# Changes to a minibinder against a Peterkaempfera protein

The target is the integration host factor-like helix-two turn-helix domain-containing protein from Peterkaempfera.

Target sequence: MTRRNSWETGTSGGAAVHPHIRAELLSEVSTDGVIGLTRVLRAAGRGDQDAAQMPVAALLRALPGMGSLTAHELLRSAHIREDQQVRDLDAYQWGPLLQIMSRLSRAPYGIR

Starting minibinder: DDEIEAYMERMIQELAKILKEMLKNASSGNKESQEEYKDLLKDLFEFLKRMFRRARERKKEEAA

Predicted starting complex, target first:
């Protein structure tokens, strides 16, 4: 029986989250930009559960110079929901996501 | 399935564009970083191939 039930409920609102690992994943994106994002996506594809559970919206917003409105418009263009996790992306959402990443890699800070 | 193959080709082209930019950002010709970036995109592409293979199988089952 877990005596820490009230702590976990109060901290995450019932979600099973690894805050330190999530922060490290977001830090890779904020530090290395598209390279960092690619590392997270590769990890998710390899079966890393923490990477796979990352919301795509959170990963995009972690990119250097990414504005929240710009991230919203990019997600809409790819038909990706704000709450959609990497593991929930279907095969036909990956294409538009890669196109976004390709554009971002060629135009650093141009999305500001 | 020609449509799926064309879609996969387009994704390969997008991955190649991303790789090209990653290699430019390495700038110093660091071979360790270049090999890492190639491996990253190779792994991601292999994952996408598995995803499309699974999606194709589900379509066959729905048609049966």
């Amino acid at each position: 029986m877990t005596r820490r039930n009230s702590w976990e409920t109060g901290t995450s609102g019932g979600a099973a989250v690894h805050p330190h690992i999530r922060a490290e994943l977001l830090s890779e994106v904020s530090t290395d930009g598209v390279i960092g994002l690619t590392r997270v996506l590769r990890a998710a594809g390899r079966g890393d559960q923490d990477a796979a559970q990352m919301p795509v919206a959170a990963l995009l917003r972690a990119l250097p110079g990414m504005g929240s409105l710009t991230a919203h418009e990019l997600l809409r263009s790819a038909h990706i929901r704000e709450d959609q996790q990497v593991r929930d992306l279907d095969a036909y959402q990956w294409g538009p996501l890669l196109q976004i990443m390709s554009r971002l890699s060629r135009a650093p800070y141009g999305i500001r | 399935d020609d449509e799926i193959e064309a879609y996969m080709e387009r994704m390969i082209q997008e991955l190649a564009k991303i790789l090209k930019e990653m290699l430019k950002n390495a700038s110093s010709g660091n071979k360790e970083s270049q090999e890492e970036y190639k491996d990253l995109l190779k792994d991601l592409f292999e994952f996408l191939k598995r995803m499309f293979r699974r999606a194709r199988e589900r379509k066959k089952e729905e048609a049966a």

Every structure and outcome below is a computed prediction, with no laboratory measurement behind it.

## L40I+M51A

In predicted binding, L40I+M51A loses to the incumbent, here the starting design. Both changes lie in binder helix 2. L40 rests against target T38, R39 and R42, and isoleucine keeps T38 and R42. M51 covers target A91 and W94, whereas the short alanine reaches only A91. New contacts elsewhere, including a salt bridge from binder R58 to target D90, do not rescue the variant. Uncovering the tryptophan is a plausible cost, but the two changes are not separated here.

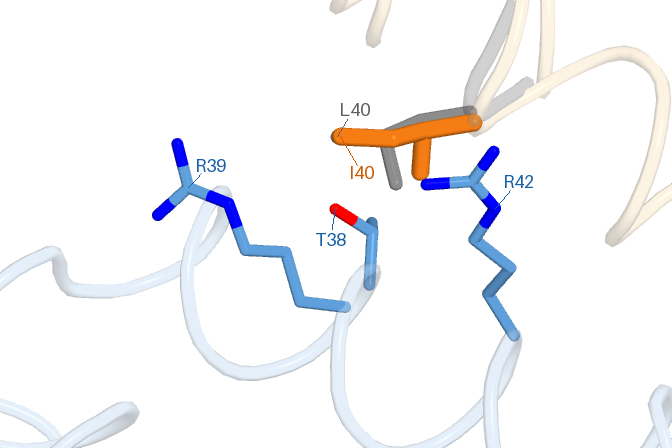
L40I beside target T38, R39 and R42, with the old side chain gray, the new one orange and target residues blue. Throughout, dashed lines are the polar contacts of just the one model drawn; the discussion ignores those that don't recur across predictions.

## E21N+N25Q

Against the target, the E21N+N25Q variant is predicted to perform better than the incumbent. In binder helix 1, E21 lies against target S105 and R106; asparagine keeps both and adds a hydrogen bond to S105. N25 has no stable contact, but the longer glutamine bonds to the S105 backbone. Neutral amides seem to suit this polar site, though neither change can be credited alone. Both are carried forward.

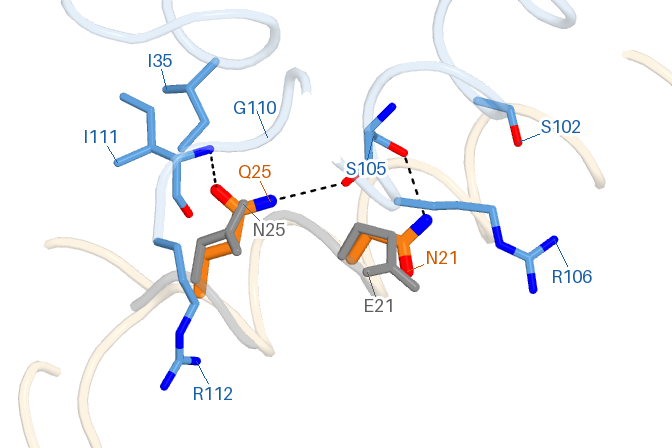
E21N and N25Q near target S102, S105 and R106.

## E14D+D39S+A55E

Once E14D+D39S+A55E is in the sequence, predicted affinity is higher. On binder helix 1, the shorter D14 still meets target L98, Q99 and S102 but loses the glutamate's hydrogen bond to S102. On helix 2, position 39 only grazes target R42 before and after, and E55 just reaches target Y92, where alanine had no lasting contact. These contacts do not explain the gain. All three changes join the incumbent.

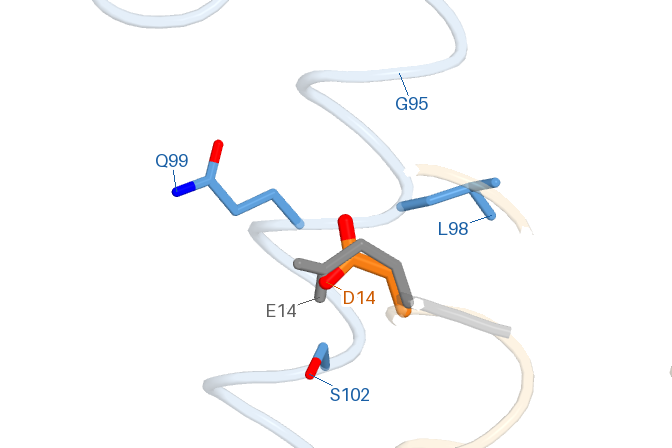
E14D with target G95, L98, Q99 and S102.

## M51A

M51A versus the incumbent, in predicted binding: advantage to the incumbent. The helix 2 methionine lies across target A91 and W94, and alanine holds neither. With the change now isolated, the likely reading is that position 51 needs enough nonpolar bulk to reach this patch.

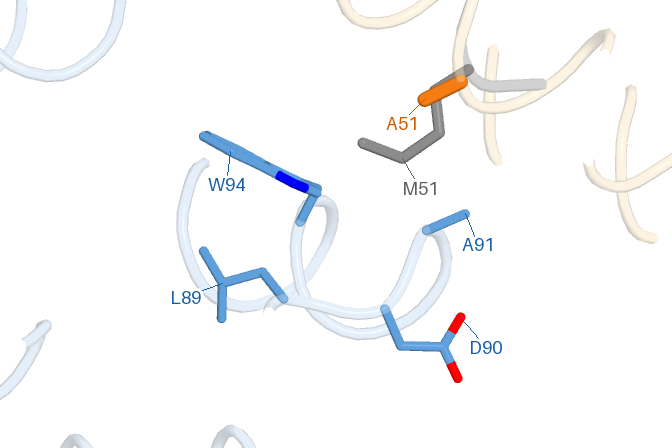
M51A with target L89, D90, A91 and W94.

## Y7F+L40I

The Y7F+L40I variant is predicted to perform worse than the incumbent. Y7, early in binder helix 1, hydrogen-bonds to the backbone of target A91, Y92 and G95. Phenylalanine keeps the ring contacts with Y92 and G95 but lacks the hydroxyl and forms none of these bonds. Since I40 retains all the target partners of L40, the missing hydroxyl is the more likely cause.

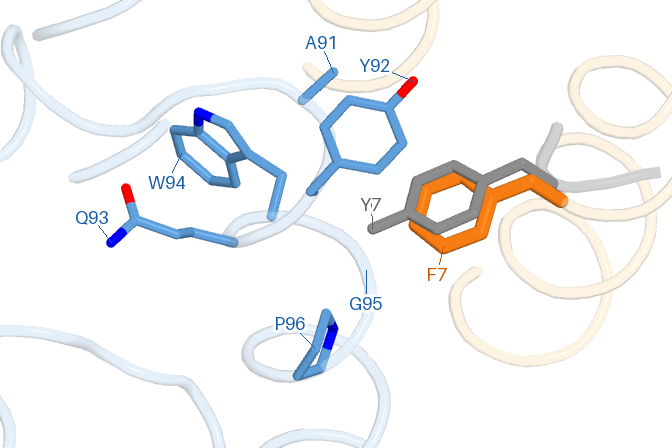
Y7F beside target residues A91 to P96.

## M22N

With M22N in the sequence, affinity is expected to be much lower. M22, late in binder helix 1, leans on target I35. Asparagine still touches I35, but it sets a short polar amide against a hydrocarbon side chain, and binder L41 loses contact with target T38. The size of the drop suggests that hydrophobic character matters here more than contact alone.

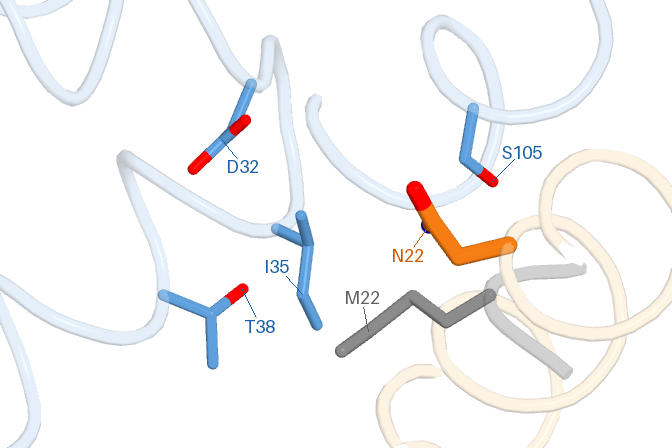
M22N with target D32, I35, T38 and S105.

## M11D+L15F+K59R

M11D+L15F+K59R falls far behind the incumbent in predicted binding. In binder helix 1, M11 covers target G95 and L98, while aspartate finds no stable partner. The larger F15 spreads from target L98 onto W94 and G95. In helix 2, R59 hydrogen-bonds to target Y92, which lysine only brushed.

The binder shifts on the target, and its Y7 loses the backbone bonds to target Y92 and G95. A charge on a nonpolar patch and a bulky ring beside it could each cause this displacement.

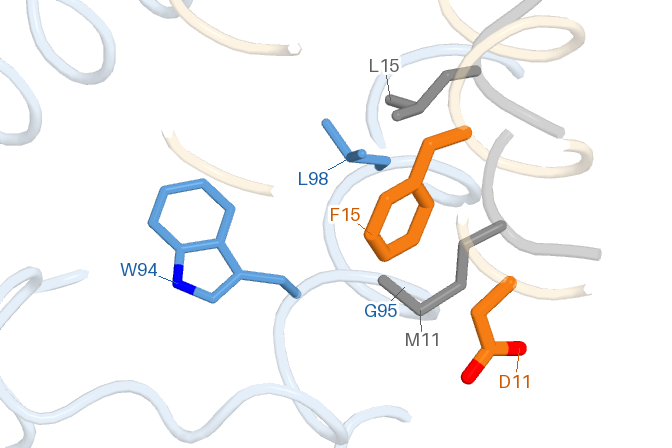
M11D and L15F near target W94, G95 and L98, with the old binder laid onto the new pose.

## Y7F+Y37I

Against the target, Y7F+Y37I is predicted to do worse than the incumbent. Binder F7 again keeps its ring against target Y92 and G95 while giving up the backbone hydrogen bonds. In helix 2, Y37 rests on target I35, which the smaller isoleucine hardly reaches. Each change weakens an existing contact, so either or both may be responsible.

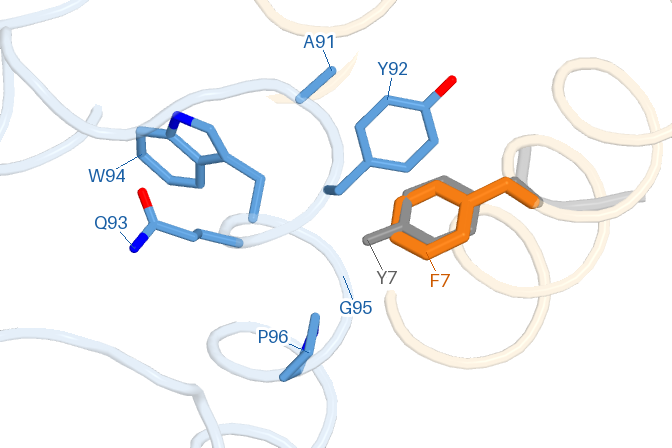
Y7F with target A91, Y92, G95 and neighboring residues.

## K17T

Once K17T is introduced, predicted affinity is essentially unchanged. K17, in binder helix 1, skims target S102 and S105, and threonine settles against S102. Binder Y7 also loses its bond to the target G95 backbone. The long, charged side chain appears dispensable, but the incumbent stays.

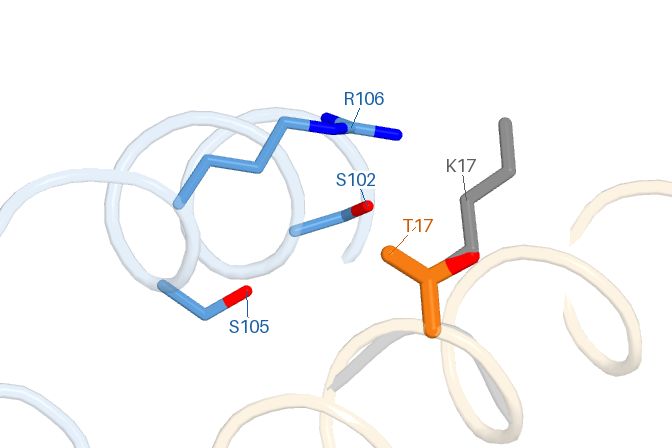
K17T with target S102, S105 and R106.

## M51I

M51I versus the incumbent, in predicted binding: a tie. Isoleucine keeps the methionine's contacts with target A91 and W94. Binder L48 gains target L98, while binder Y7 loses its backbone bonds to target Y92 and G95. Together with M51A, this suggests that position 51 needs a sizeable hydrophobic side chain but tolerates branching. M51 is retained.

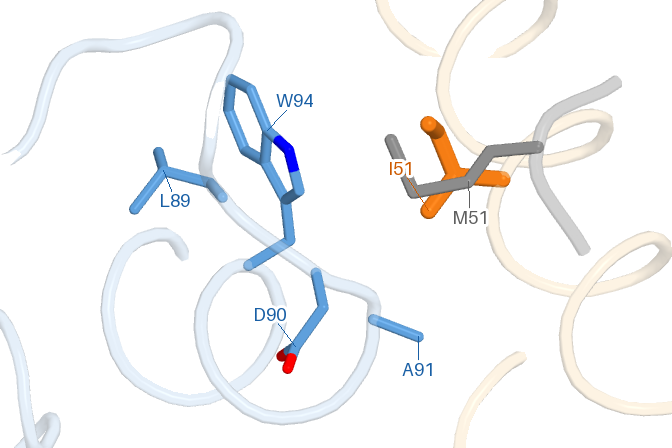
M51I with target L89, D90, A91 and W94.

## M8L+L40I+L48A

The M8L+L40I+L48A variant is modelled as performing worse than the incumbent. Position 8, in binder helix 1, has no lasting target contact with either residue. In helix 2, I40 keeps target T38 and R42 but loses R39, and trimming L48 to alanine nearly removes its contact with target W94. Thinner coverage of the tryptophan would echo M51A, although L48A is not isolated.

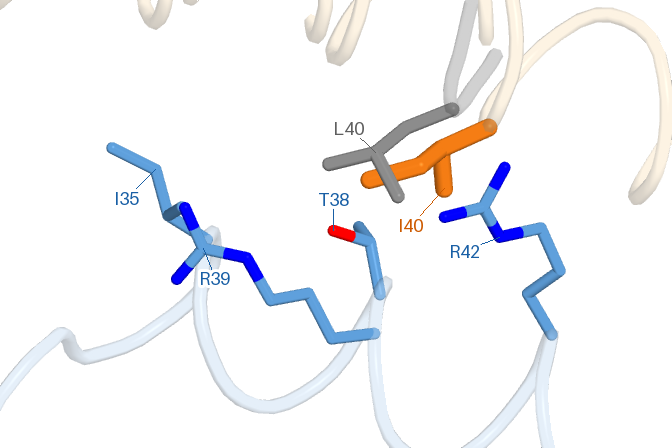
L40I with target I35, T38, R39 and R42.

## Y37W+L48I

With Y37W+L48I in place, predicted affinity is much lower. Both helix 2 positions keep their partners: W37 meets target I35, and I48 meets target W94. Binder L41 loses target T38, but other contacts appear, so the contacts alone do not account for the large drop. The bigger ring or the β-branched isoleucine may fit poorly despite similar chemistry.

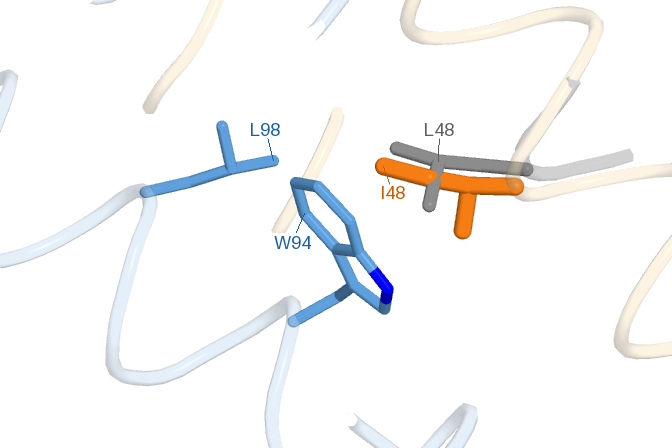
L48I with target W94 and L98.

## F52M

In predicted binding, F52M has the advantage over the incumbent. F52, in binder helix 2, presses on target A91, which methionine touches only lightly. Meanwhile, binder M11 gains target W94, and binder E55 forms a hydrogen bond to target Y92. Replacing a rigid ring with a flexible chain may let these other residues seat better. F52M is carried forward.

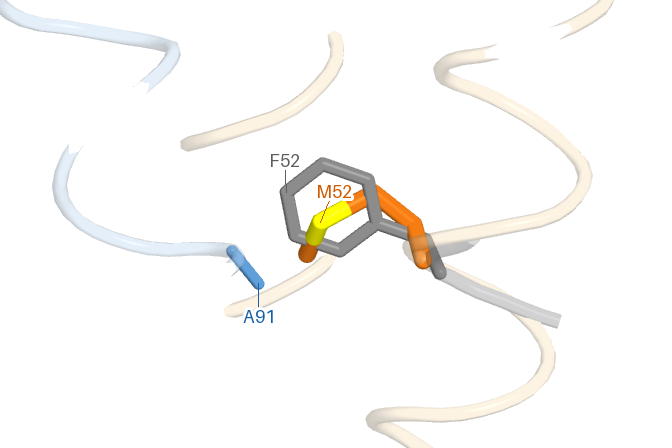
F52M beside target A91.

## K17T+L40I

Against the target, K17T+L40I is predicted to perform on par with the incumbent. Binder K17 now sits near the like-charged target R106; threonine removes that pairing and contacts target S102. I40 preserves the leucine's contacts with target T38, R39 and R42. Relieving the repulsion brings no evident net gain, and the tie suggests that L40I was not the main liability in earlier combinations. Neither change is kept.

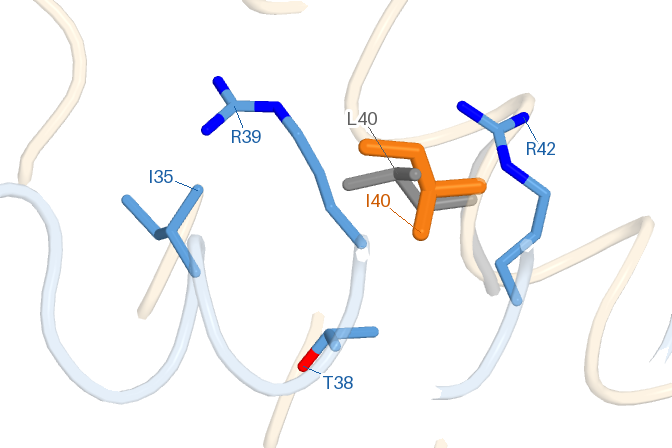
L40I alongside target I35, T38, R39 and R42.

## Y7F+F47I+K59Q

Once Y7F+F47I+K59Q is in the sequence, affinity is expected to be far lower. Binder F7 loses the backbone hydrogen bonds and touches only target Y92. In helix 2, F47 spans target G45 and W94, whereas isoleucine meets R42 and G45 and leaves the tryptophan. Binder M11 also loses target W94 and G95. Position 59 grazes target Y92 with either residue. Losing the hydroxyl and the cover over W94 together may explain the severity.

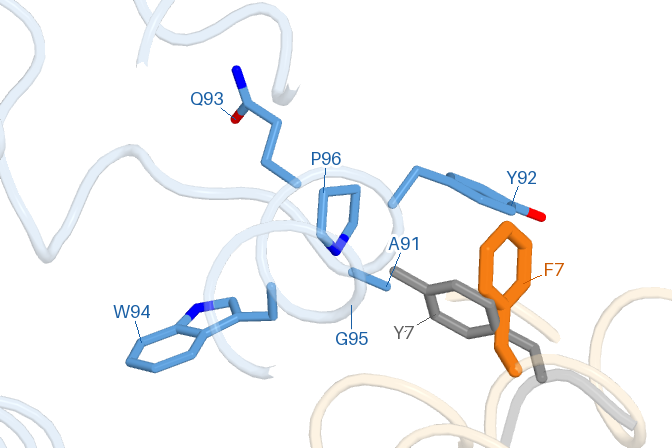
Y7F near target A91, Y92, W94 and G95.

## K59Q

K59Q versus the incumbent, in predicted binding: neither has the advantage. Near the end of binder helix 2, glutamine hydrogen-bonds to target Y92, which lysine scarcely touched, but binder E55 loses its own bond to Y92. The exchange appears neutral, and points to Y7F, F47I or both as the source of the preceding loss. K59 stays.

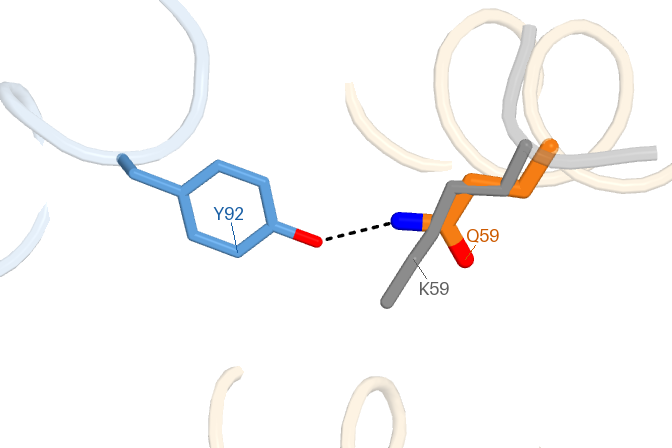
K59Q beside target Y92.

## M22N

On the background containing F52M, the M22N variant is predicted to perform far worse than the incumbent. Binder M22 rests on target I35, but with asparagine no reliable bound arrangement emerges, so new contacts cannot be described. The repeated loss supports a need for nonpolar packing at this position.

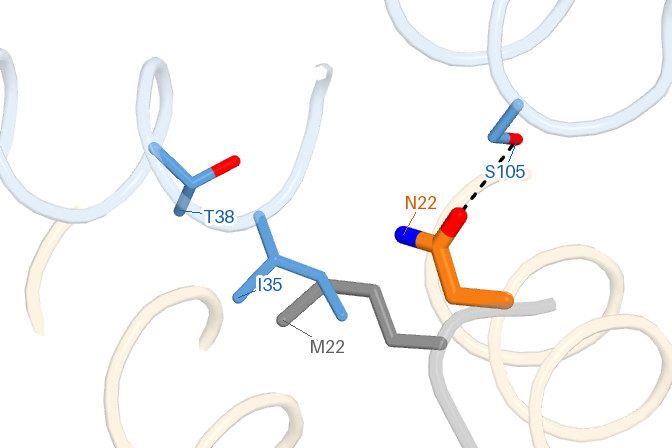
M22N near target I35, T38 and S105.

## L44Y

With L44Y in the sequence, predicted affinity is much lower. L44, in the middle of binder helix 2, fits against target L41 and W94. The variant's placement on the target is too uncertain to assign contacts. A large ring with a polar hydroxyl probably cannot fit the hydrophobic space that leucine fills.

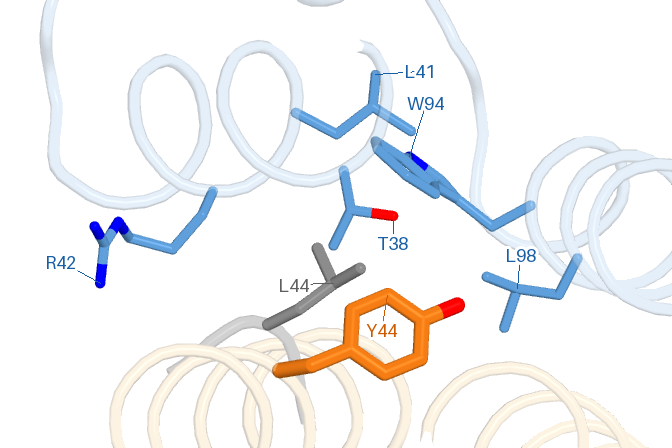
L44Y near target L41, W94 and L98, with the variant laid onto the earlier design's pose.

## A26V+L40I+L41M

A26V+L40I+L41M ties with the incumbent in predicted binding. Position 26, in the binder's loop, has no stable target contact with either residue. In helix 2, I40 keeps target T38 and R42 but loses R39, and M41 takes over the leucine's contact with T38. Binder L44 trades target W94 for R42. These modest hydrophobic changes appear tolerated together, and none is adopted.

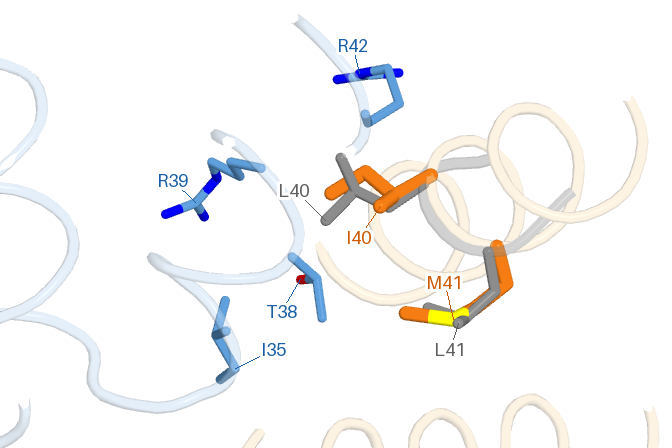
L40I and L41M with target I35, T38, R39 and R42.

## The final design and what the target favors

The best design carries E14D+E21N+N25Q+D39S+F52M+A55E. It is predicted to bind far better than the starting design, and its interface is modelled with confidence.

Final sequence: DDEIEAYMERMIQDLAKILKNMLKQASSGNKESQEEYKSLLKDLFEFLKRMMRRERERKKEEAA

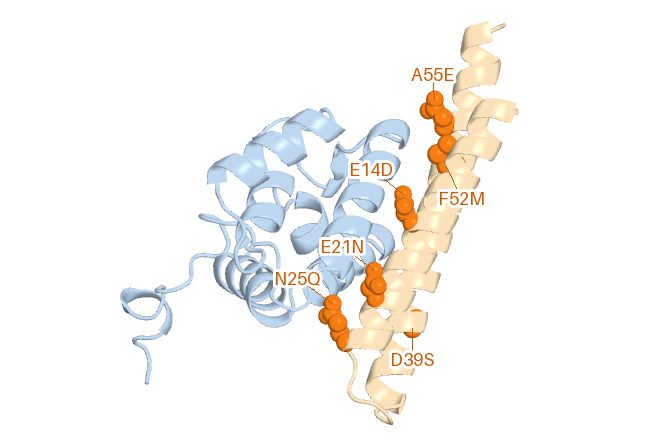
The whole final complex, with the target pale blue, the binder pale orange and side chains that differ from the start as orange spheres.

The predictions favor a closely fitted hydrophobic core around target W94 and L98, supplied by binder M11, L15, L44, F47, L48 and M51. Position 44 suits leucine over tyrosine, and position 51 accepts methionine or isoleucine but fares worse with alanine. Beside this core, methionine outperforms phenylalanine at 52, so more bulk or direct contact is not always an advantage. At target I35, the predictions strongly favor binder M22 over asparagine, with binder Y37 covering the same residue.

Polar contacts surround the core. Binder Y7 bonds to the backbone of target A91, Y92 and G95; every variant with Y7F fares worse, although each carries other changes. Binder D14 lies against target L98, Q99 and S102, while N21 bonds to target S105 and E55 to target Y92. Q25 arrives with N21, but its bond is not among the final design's stable contacts. Binder E36 and D43 form salt bridges with target R39 and with R42 and R46, respectively, though neither is varied. Binder positions 17, 40 and 59 tolerate the threonine, isoleucine and glutamine tried there.

The clearest predicted liabilities are a polar amide at binder position 22, a bulky ring at 44 and truncation at 51. Combined changes also argue, less directly, against removing the Y7 hydroxyl, placing a charge at 11, enlarging 15, or reshaping 37, 47 and 48.